# Tuning a minibinder against bacterial elongation factor P

The target is bacterial elongation factor P, or a portion of it: MGFVFMDNESYEQLPVAQELLGDGAKFLKEGEKVNISFDGTDIVGLELPIVVELKIVETVPGVKGDTATGGTKPAVVETGASVNVPLFLNEGDKIRVDTRTGQYLERAKTE

The starting design is a 70-residue minibinder: GFRLRARAEPVDDDHLRLTLLAYPADDPDPARAVELASGVVRREAGGTRQIRLLRRFSPREIRERLRRRR

Backbone model:
């Protein structure tokens, strides 16, 4: 997967390969902000937001009130990535995901 | 499949050209490489810059561009 970022002040465009972003890149949607660091001609770091909010676009129907046992199910989020989520969540729900681990953190507020 | 490679090349003392290239995984021939995007950016000494994701290139899109490179 390839990415193009833009500096909001200069409007310069920065193409980046997924390898530089790491596994968290699959959780970035358009508009997401990251920090980039340079050392001379080298890009030495990219910092992803630790937490992102993503909408579930595909999962099996939810089970109400199921908070026992830590049961989870796979869900596909709007970026195409898969995240294991609690059984009570449904398509259309927004979740907060840790970009470092790929883990579900909590249900996000729906607007 | 395909492989991606990013390059940073100096344009002058203050600017870099960043280029994202794709090429077939089984053919490392540079003549087969397709440029997905490039940009010129001002380098900042020791600096960190906040940037915003503008565009993503899906694997399907990249494979399509490689197929059209003929």
């Amino acid at each position: 997967m390839g990415f193009v970022f833009m500096d909001n002040e200069s409007y310069e465009q920065l193409p980046v390969a997924q390898e530089l972003l790491g596994d968290g890149a699959k959780f970035l949607k358009e508009g997401e902000k990251v920090n980039i660091s340079f050392d001379g001609t080298d890009i030495v770091g990219l910092e992803l937001p630790i937490v992102v909010e993503l909408k579930i676009v595909e999962t099996v129907p939810g089970v109400k009130g199921d908070t026992a046992t830590g049961g989870t199910k796979p869900a596909v989020v709007e970026t195409g990535a898969s995240v294991n989520v609690p059984l009570f969540l449904n398509e259309g729900d927004k979740i907060r995901v840790d970009t470092r681990t790929g883990q579900y953190l909590e249900r996000a507020k729906t607007e | 499949g395909f492989r991606l490679r990013a390059r940073a090349e100096p344009v002058d003392d203050d600017h870099l050209r960043l280029t994202l290239l794709a090429y077939p995984a089984d053919d490392p021939d540079p003549a087969r490489a397709v440029e997905l995007a490039s940009g010129v950016v001002r380098r900042e000494a020791g600096g960190t810059r906040q940037i915003r994701l503008l565009r993503r290139f899906s694997p399907r899109e990249i494979r399509e561009r490689l197929r059209r490179r003929r």

No binding has been measured here; every structure and outcome is computed.

The site consists mostly of β-strands. The binder's fourth strand runs through it, making backbone hydrogen bonds to the target's Gly2, Val4 and Met6 and to its stretch from Gly31 to Ile36. Other binder strands lie against the target around Leu14 to Ala17 and Phe38 to Thr41. Every mutation is in the binder, and each variant is compared with the parent sequence, the best design up to that point.

## 1. Leu4Arg + Arg43Tyr

Leu4, in the first strand, rests on the target's Met1, while the loop residue Arg43 only grazes the target's Gly40 and Thr41. The pair is predicted to hurt binding and is dropped. The variant has no reliable placement on the target, so neither mutation can be singled out.

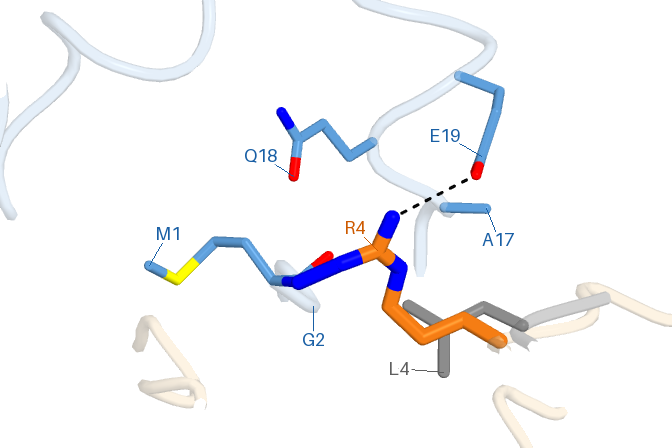
Leu4Arg near target Met1, Ala17 and Gln18, with the old side chain gray, the new one orange and target residues blue. The close-ups each come from a single predicted structure, whose polar contacts are dashed; the text follows the consensus of the predictions, so the two can differ.

## 2. Phe57Ile

Phe57 ends the fourth strand, hydrogen-bonding through its backbone to the target's Gly2 and touching both that residue and Val4. Put simply, Phe57Ile makes the modelled binder hold more tightly, and it enters the parent sequence.

Ile57 keeps the Gly2 contacts and lets go of Val4, while the binder's Pro59 settles on the target's Met1. A β-branched side chain favors strand geometry, which may steady this end of the pairing.

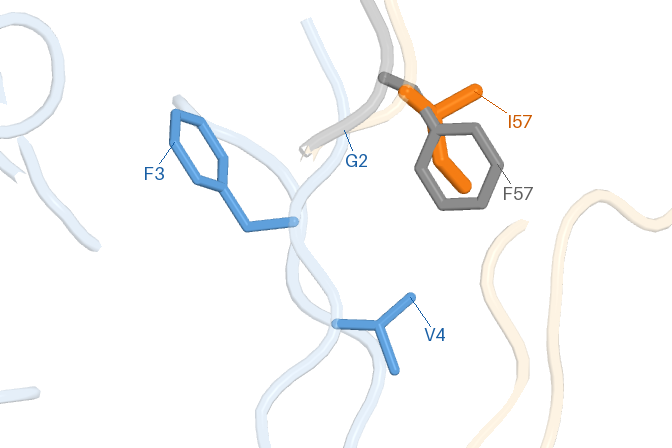
Phe57Ile beside target Gly2, Phe3 and Val4.

## 3. Arg49Glu + Ile62Val

Arg49, in the fourth strand, forms salt bridges with the target's Asp7 and Glu12 and a hydrogen bond with its Ser10. Ile62, in the helix, brushes the target's Met1 and Gly2. As for these mutations, predicted binding ends up far worse, and both are discarded.

No dependable pose emerges. Placing a carboxylate beside acidic residues is the likelier cause, although Ile62Val is not tested separately.

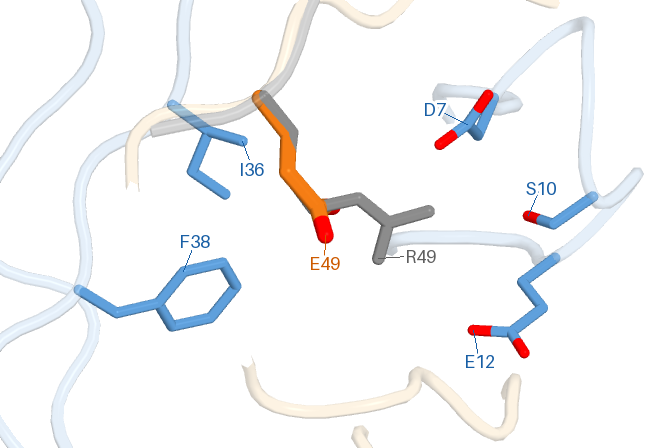
Arg49Glu among target Asp7, Ser10 and Glu12.

## 4. Thr48Glu

Thr48, early in the fourth strand, lies against the target's Asn35 and hydrogen-bonds to its Ser37. The computed call is essentially unchanged binding, so threonine stays.

Glu48 gives up those contacts and approaches the like charge of the target's Glu47. That this costs so little suggests a forgiving position.

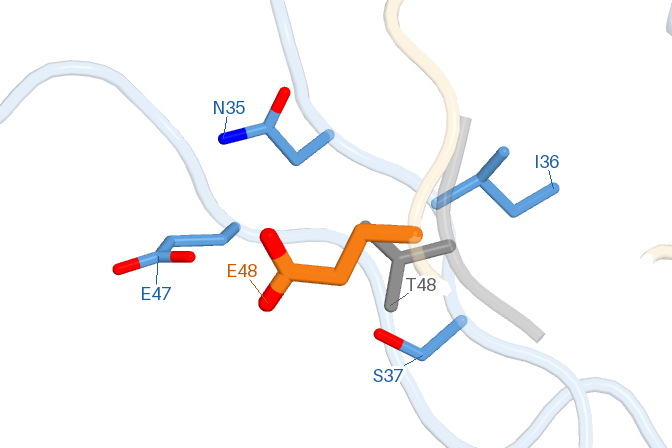
Thr48Glu near target Asn35, Ser37 and Glu47.

## 5. Leu4Asp

Let's talk about Leu4Asp, which replaces the leucine on the target's Met1 with a small acid. It leaves predicted binding about where it was and is not adopted.

Asp4 touches the target's Ala17 and hydrogen-bonds to the backbone of its Gln18, while the binder's Leu20 slips off target Val16. The exchange seems even, so position 4 apparently need not be hydrophobic.

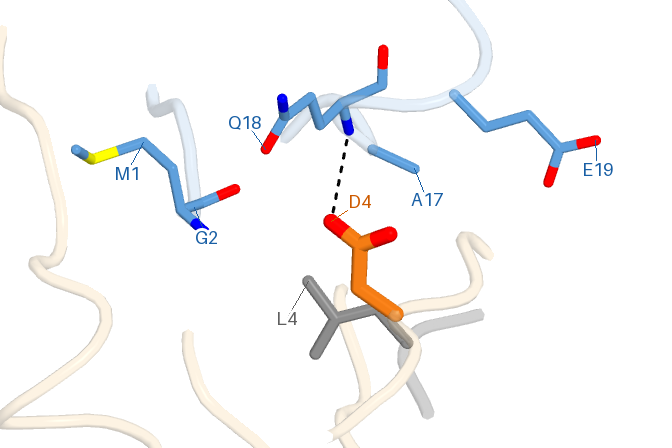
Leu4Asp near target Met1, Ala17 and Gln18.

## 6. Ile57Ser

Ile57 sits against the target's Gly2 and pairs with its backbone. Ile57Ser is expected to loosen the binder's grip greatly, and isoleucine remains.

The complex can no longer be modelled with confidence. Serine has the same backbone groups but little nonpolar surface and a weaker preference for strands. Taken with phenylalanine, this suggests that the position needs hydrophobic bulk, preferably β-branched.

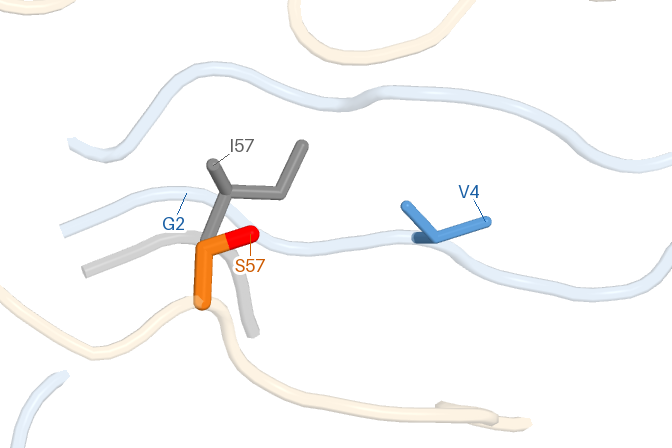
Ile57Ser beside target Gly2 and Val4.

## 7. Glu44Arg + Ile51Phe

Glu44 is a loop residue with no consistent partner. Ile51, midway along the fourth strand, nestles among the target's Phe5, Met6, Asp7, Leu14, Val34 and Ile36. With these mutations, the binder ends up binding better in the prediction, and both are carried forward.

Arg44 takes over the salt bridge to the target's Glu12 from Arg49. Phe51 keeps its backbone bond to target Val34 but trades packing on that residue for packing on Phe38. The binder's Gln50 gains hydrogen bonds to target Asn8, while its Leu18 and Val41 lose target Leu14. Better charge matching and a fuller hydrophobic pocket are both plausible, and the credit cannot be divided.

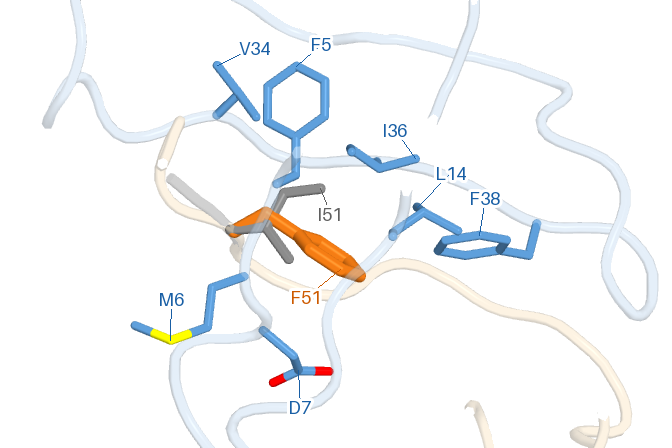
Ile51Phe among target Phe5, Leu14, Val34, Ile36 and Phe38.

## 8. Leu20Gly + Ala45Gln

Leu20, in the second strand, covers the target's Val16 and Ala17, and the loop residue Ala45 hardly reaches the target's Gly40. The computed verdict is much weaker binding, and the parent sequence stands.

The variant's position on the target is uncertain. Glycine removes a hydrophobic contact and tends to destabilize a sheet, making Leu20Gly the stronger suspect, though Ala45Gln may contribute.

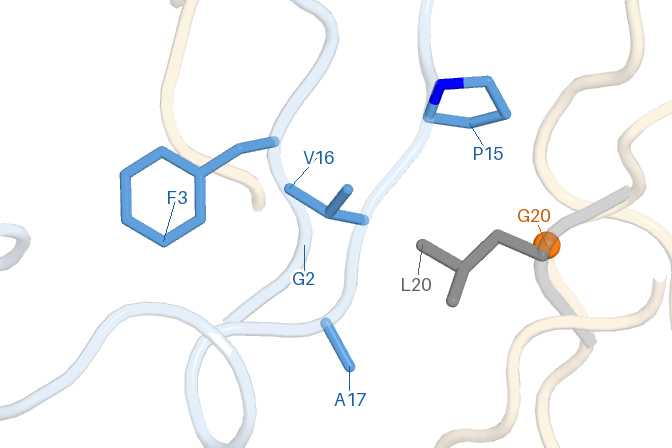
Leu20Gly near target Pro15, Val16 and Ala17, with the variant superimposed on the parent's pose.

## 9. Leu16Ala + Val41Leu

Now consider Leu16Ala + Val41Leu. Leu16, in the second strand, touches the target's Thr41, and Val41, in the third, touches the target's Glu12. The pair is predicted to help binding and joins the parent sequence.

Ala16 still meets target Thr41, while Leu41 extends to target Leu14 and Phe38. The binder's Leu20 also picks up target Pro15, and its Arg43 target Gly40. The longer leucine probably fills out the hydrophobic cluster around Phe51, perhaps with alanine making room.

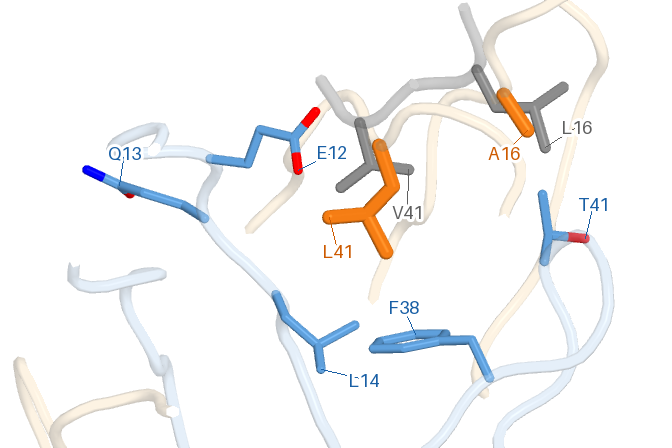
Leu16Ala + Val41Leu with target Glu12, Leu14, Phe38 and Thr41.

## 10. Ala37Leu + Arg43Lys

Ala37, in the third strand, just skims the target's Val4 and Pro15, and Arg43 now rests on the target's Gly40 and Thr41. In short, these mutations make the modelled binder stick far less tightly, and neither is kept.

Leu37 makes fuller contact with Val4 and Pro15, and Lys43 retains arginine's partners. The contacts do not explain the loss.

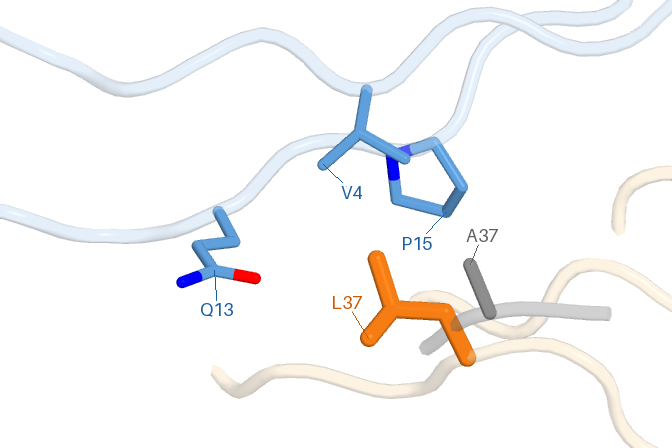
Ala37Leu near target Val4, Gln13 and Pro15.

## 11. Ala16Leu + Arg44Phe

Ala16 touches the target's Thr41, and Arg44 by now forms salt bridges with the target's Asp7 as well as Glu12. With this pair, predicted binding comes out worse, so the parent sequence is retained.

The restored Leu16 keeps the same partner. Phe44 leans on target Phe38, and the binder's Arg43 loses target Gly40. An aromatic contact probably cannot replace the charge pairing, although the extra bulk at position 16 could also matter.

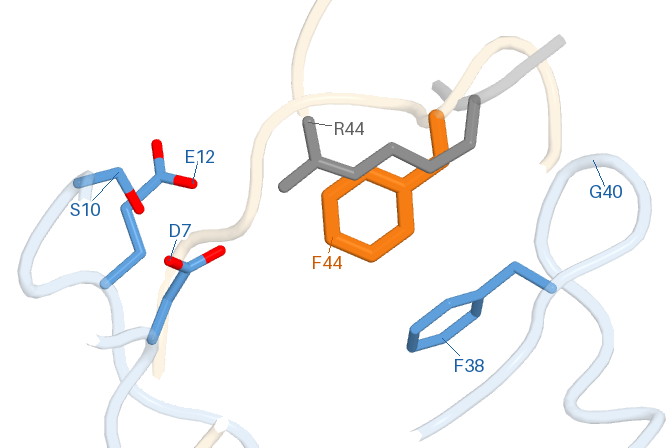
Arg44Phe near target Asp7, Glu12 and Phe38.

## 12. Arg43Gln + Arg55Asn

Arg43 lies on the target's Gly40 and Thr41, while Arg55, in the fourth strand, both contacts the target's Val4 and pairs with its backbone. The predicted call is weakened binding, and both arginines stay.

Gln43 and Asn55 preserve these contacts. Elsewhere, the binder's Ala8 and Leu18 replace Ala16 on target Thr41, and Leu4 leaves target Met1. Lost positive charge or asparagine's poor strand propensity might be responsible, but the contacts give no clear answer.

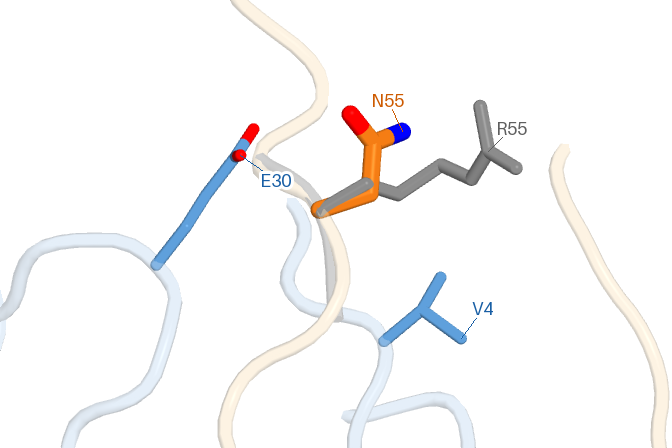
Arg55Asn near target Val4 and Glu30.

## 13. Leu41Ala + Arg44Asn

Let's look at Leu41Ala + Arg44Asn. Leu41 presses on the target's Glu12, Leu14 and Phe38, and Arg44 pairs with the target's Asp7 and Glu12. The mutations are predicted to hurt binding severely and are set aside.

Ala41 retains only a faint touch on Glu12, and Asn44 offers just a backbone hydrogen bond to target Gly40. The binder's Leu4, Ala16 and Arg43 also lose contacts. Removing hydrophobic packing and salt bridges together probably undermines this whole side of the interface.

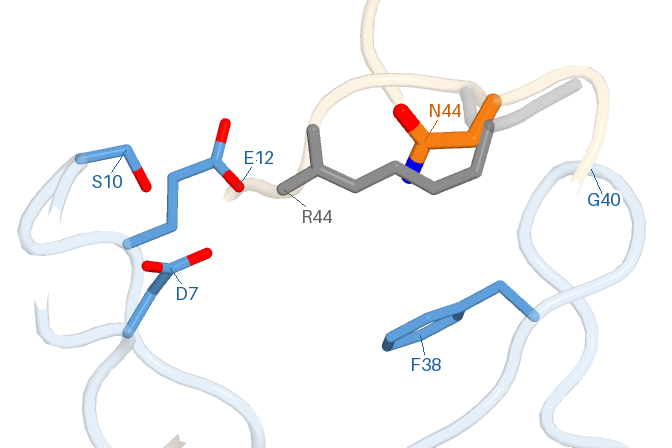
Arg44Asn near target Asp7, Glu12 and Gly40.

## 14. Arg52Ala + Leu54Phe

Both residues belong to the fourth strand. Arg52 pairs with the backbone of the target's Met6 and touches its Asn8; Leu54 pairs with the target's Val4 and packs against it and Gln13. Simply put, the mutant is expected to hold about as tightly as before, and it is not taken forward.

The backbone bonds survive. Ala52 touches target Gly31 and Phe54 adds target Met6, but the binder's Gln50 loses its bonds to Asn8 and Leu4 leaves Met1. Gains and losses may cancel.

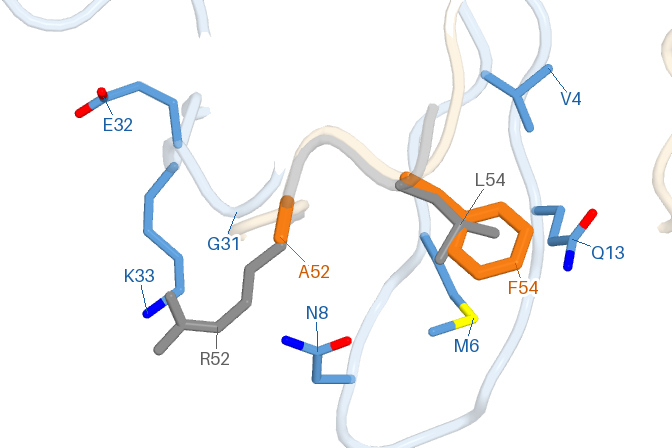
Arg52Ala + Leu54Phe with target Val4, Met6, Asn8, Gln13 and Gly31.

## 15. Leu54Phe + Ile62Met

Leu54 rests on the target's Val4 and Gln13, and Ile62 is only marginally in contact with the target's Met1 and Gly2. As for this combination, the binder ends up with worse predicted binding, and the parent sequence is unchanged.

Phe54 again reaches target Met6, Met62 packs against target Met1, and Arg49 gains a hydrogen bond to target Ser10. The Gln50 bonds and the Leu4 contact vanish again, hinting that the ring at position 54 disturbs other interactions. The poorer outcome could reflect either Met62 or the absence of Ala52.

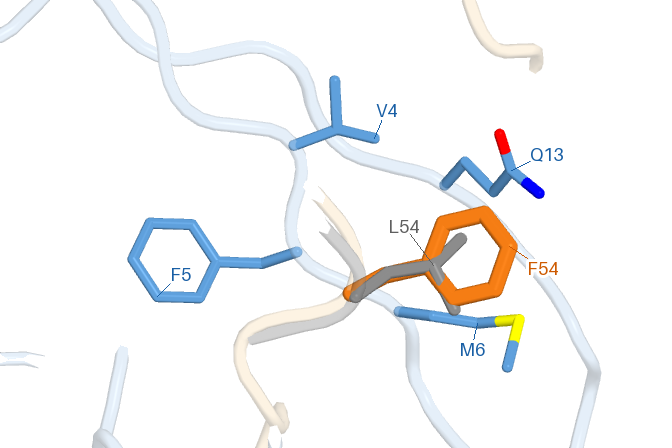
Leu54Phe beside target Val4, Met6 and Gln13.

## 16. Ala8Glu + Gly46Met

Ala8, in the first strand, has no stable target contact, and the loop residue Gly46 lightly brushes the target's Phe38. The computed verdict is improved binding, and both mutations are kept.

Glu8 hydrogen-bonds to the target's Thr41, despite the nearby negative charge of its Asp42, and Met46 lies against target Asp39. The binder's Thr48 gains packing on target Ser37, while Leu4 loses Met1 and Leu18 loses Pro15. Either new side chain might help by extending the interface along the target's Asp39 to Thr41 turn.

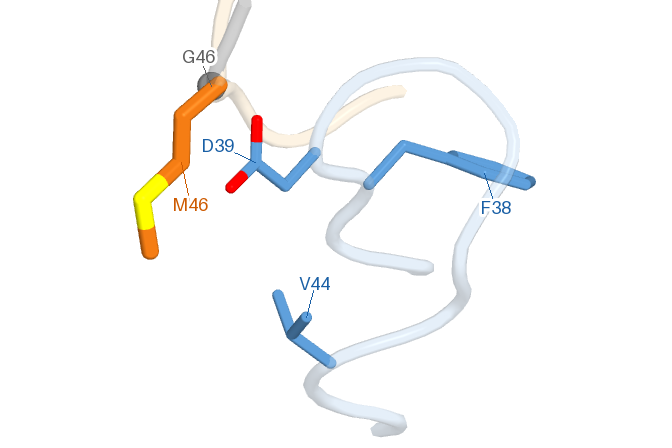
Gly46Met near target Phe38, Asp39 and Val44.

## The best design and what the target wants

The best design carries Ala8Glu + Leu16Ala + Val41Leu + Glu44Arg + Gly46Met + Ile51Phe + Phe57Ile. It is predicted to bind far better than the starting design, with a confidently modelled interface.

Its sequence is: GFRLRAREEPVDDDHARLTLLAYPADDPDPARAVELASGVLRRRAMGTRQFRLLRRISPREIRERLRRRR

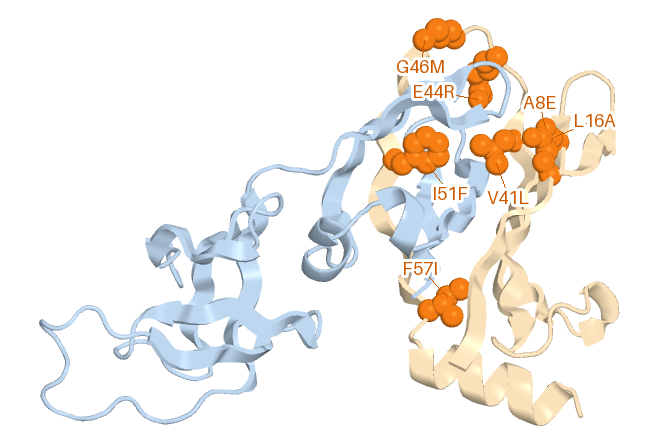
The final complex, with the target pale blue, the binder pale orange and side chains that differ from the start as orange spheres.

The predictions favor a binder that pairs its backbone with the target's strands from position 47 to 57, ending in a hydrophobic, β-branched residue against target Gly2. They favor substantial nonpolar side chains alongside that pairing: Phe51 and Leu41 on the target's Leu14 and Phe38, and Leu20 over its Pro15 to Ala17. Leu53, on the target's Phe3, Phe5 and Leu28, also looks central, though it is never varied.

The target's acidic Asp7 and Glu12 appear to want arginines at binder positions 49 and 44. Glu8 and Met46 are favored as a pair at the rim, while positions 4 and 48 tolerate an acid.

The clearest thing to avoid is serine at 57. Evidence from paired mutations also argues against shrinking 20 or 41, putting an acid at 49, or removing the charge at 44. Every replacement of Arg43 or Ile62 occurs in a variant predicted to bind worse, though always with a second mutation. Extra packing alone does not guarantee a predicted gain, as the variants carrying Leu37 and Phe54 show.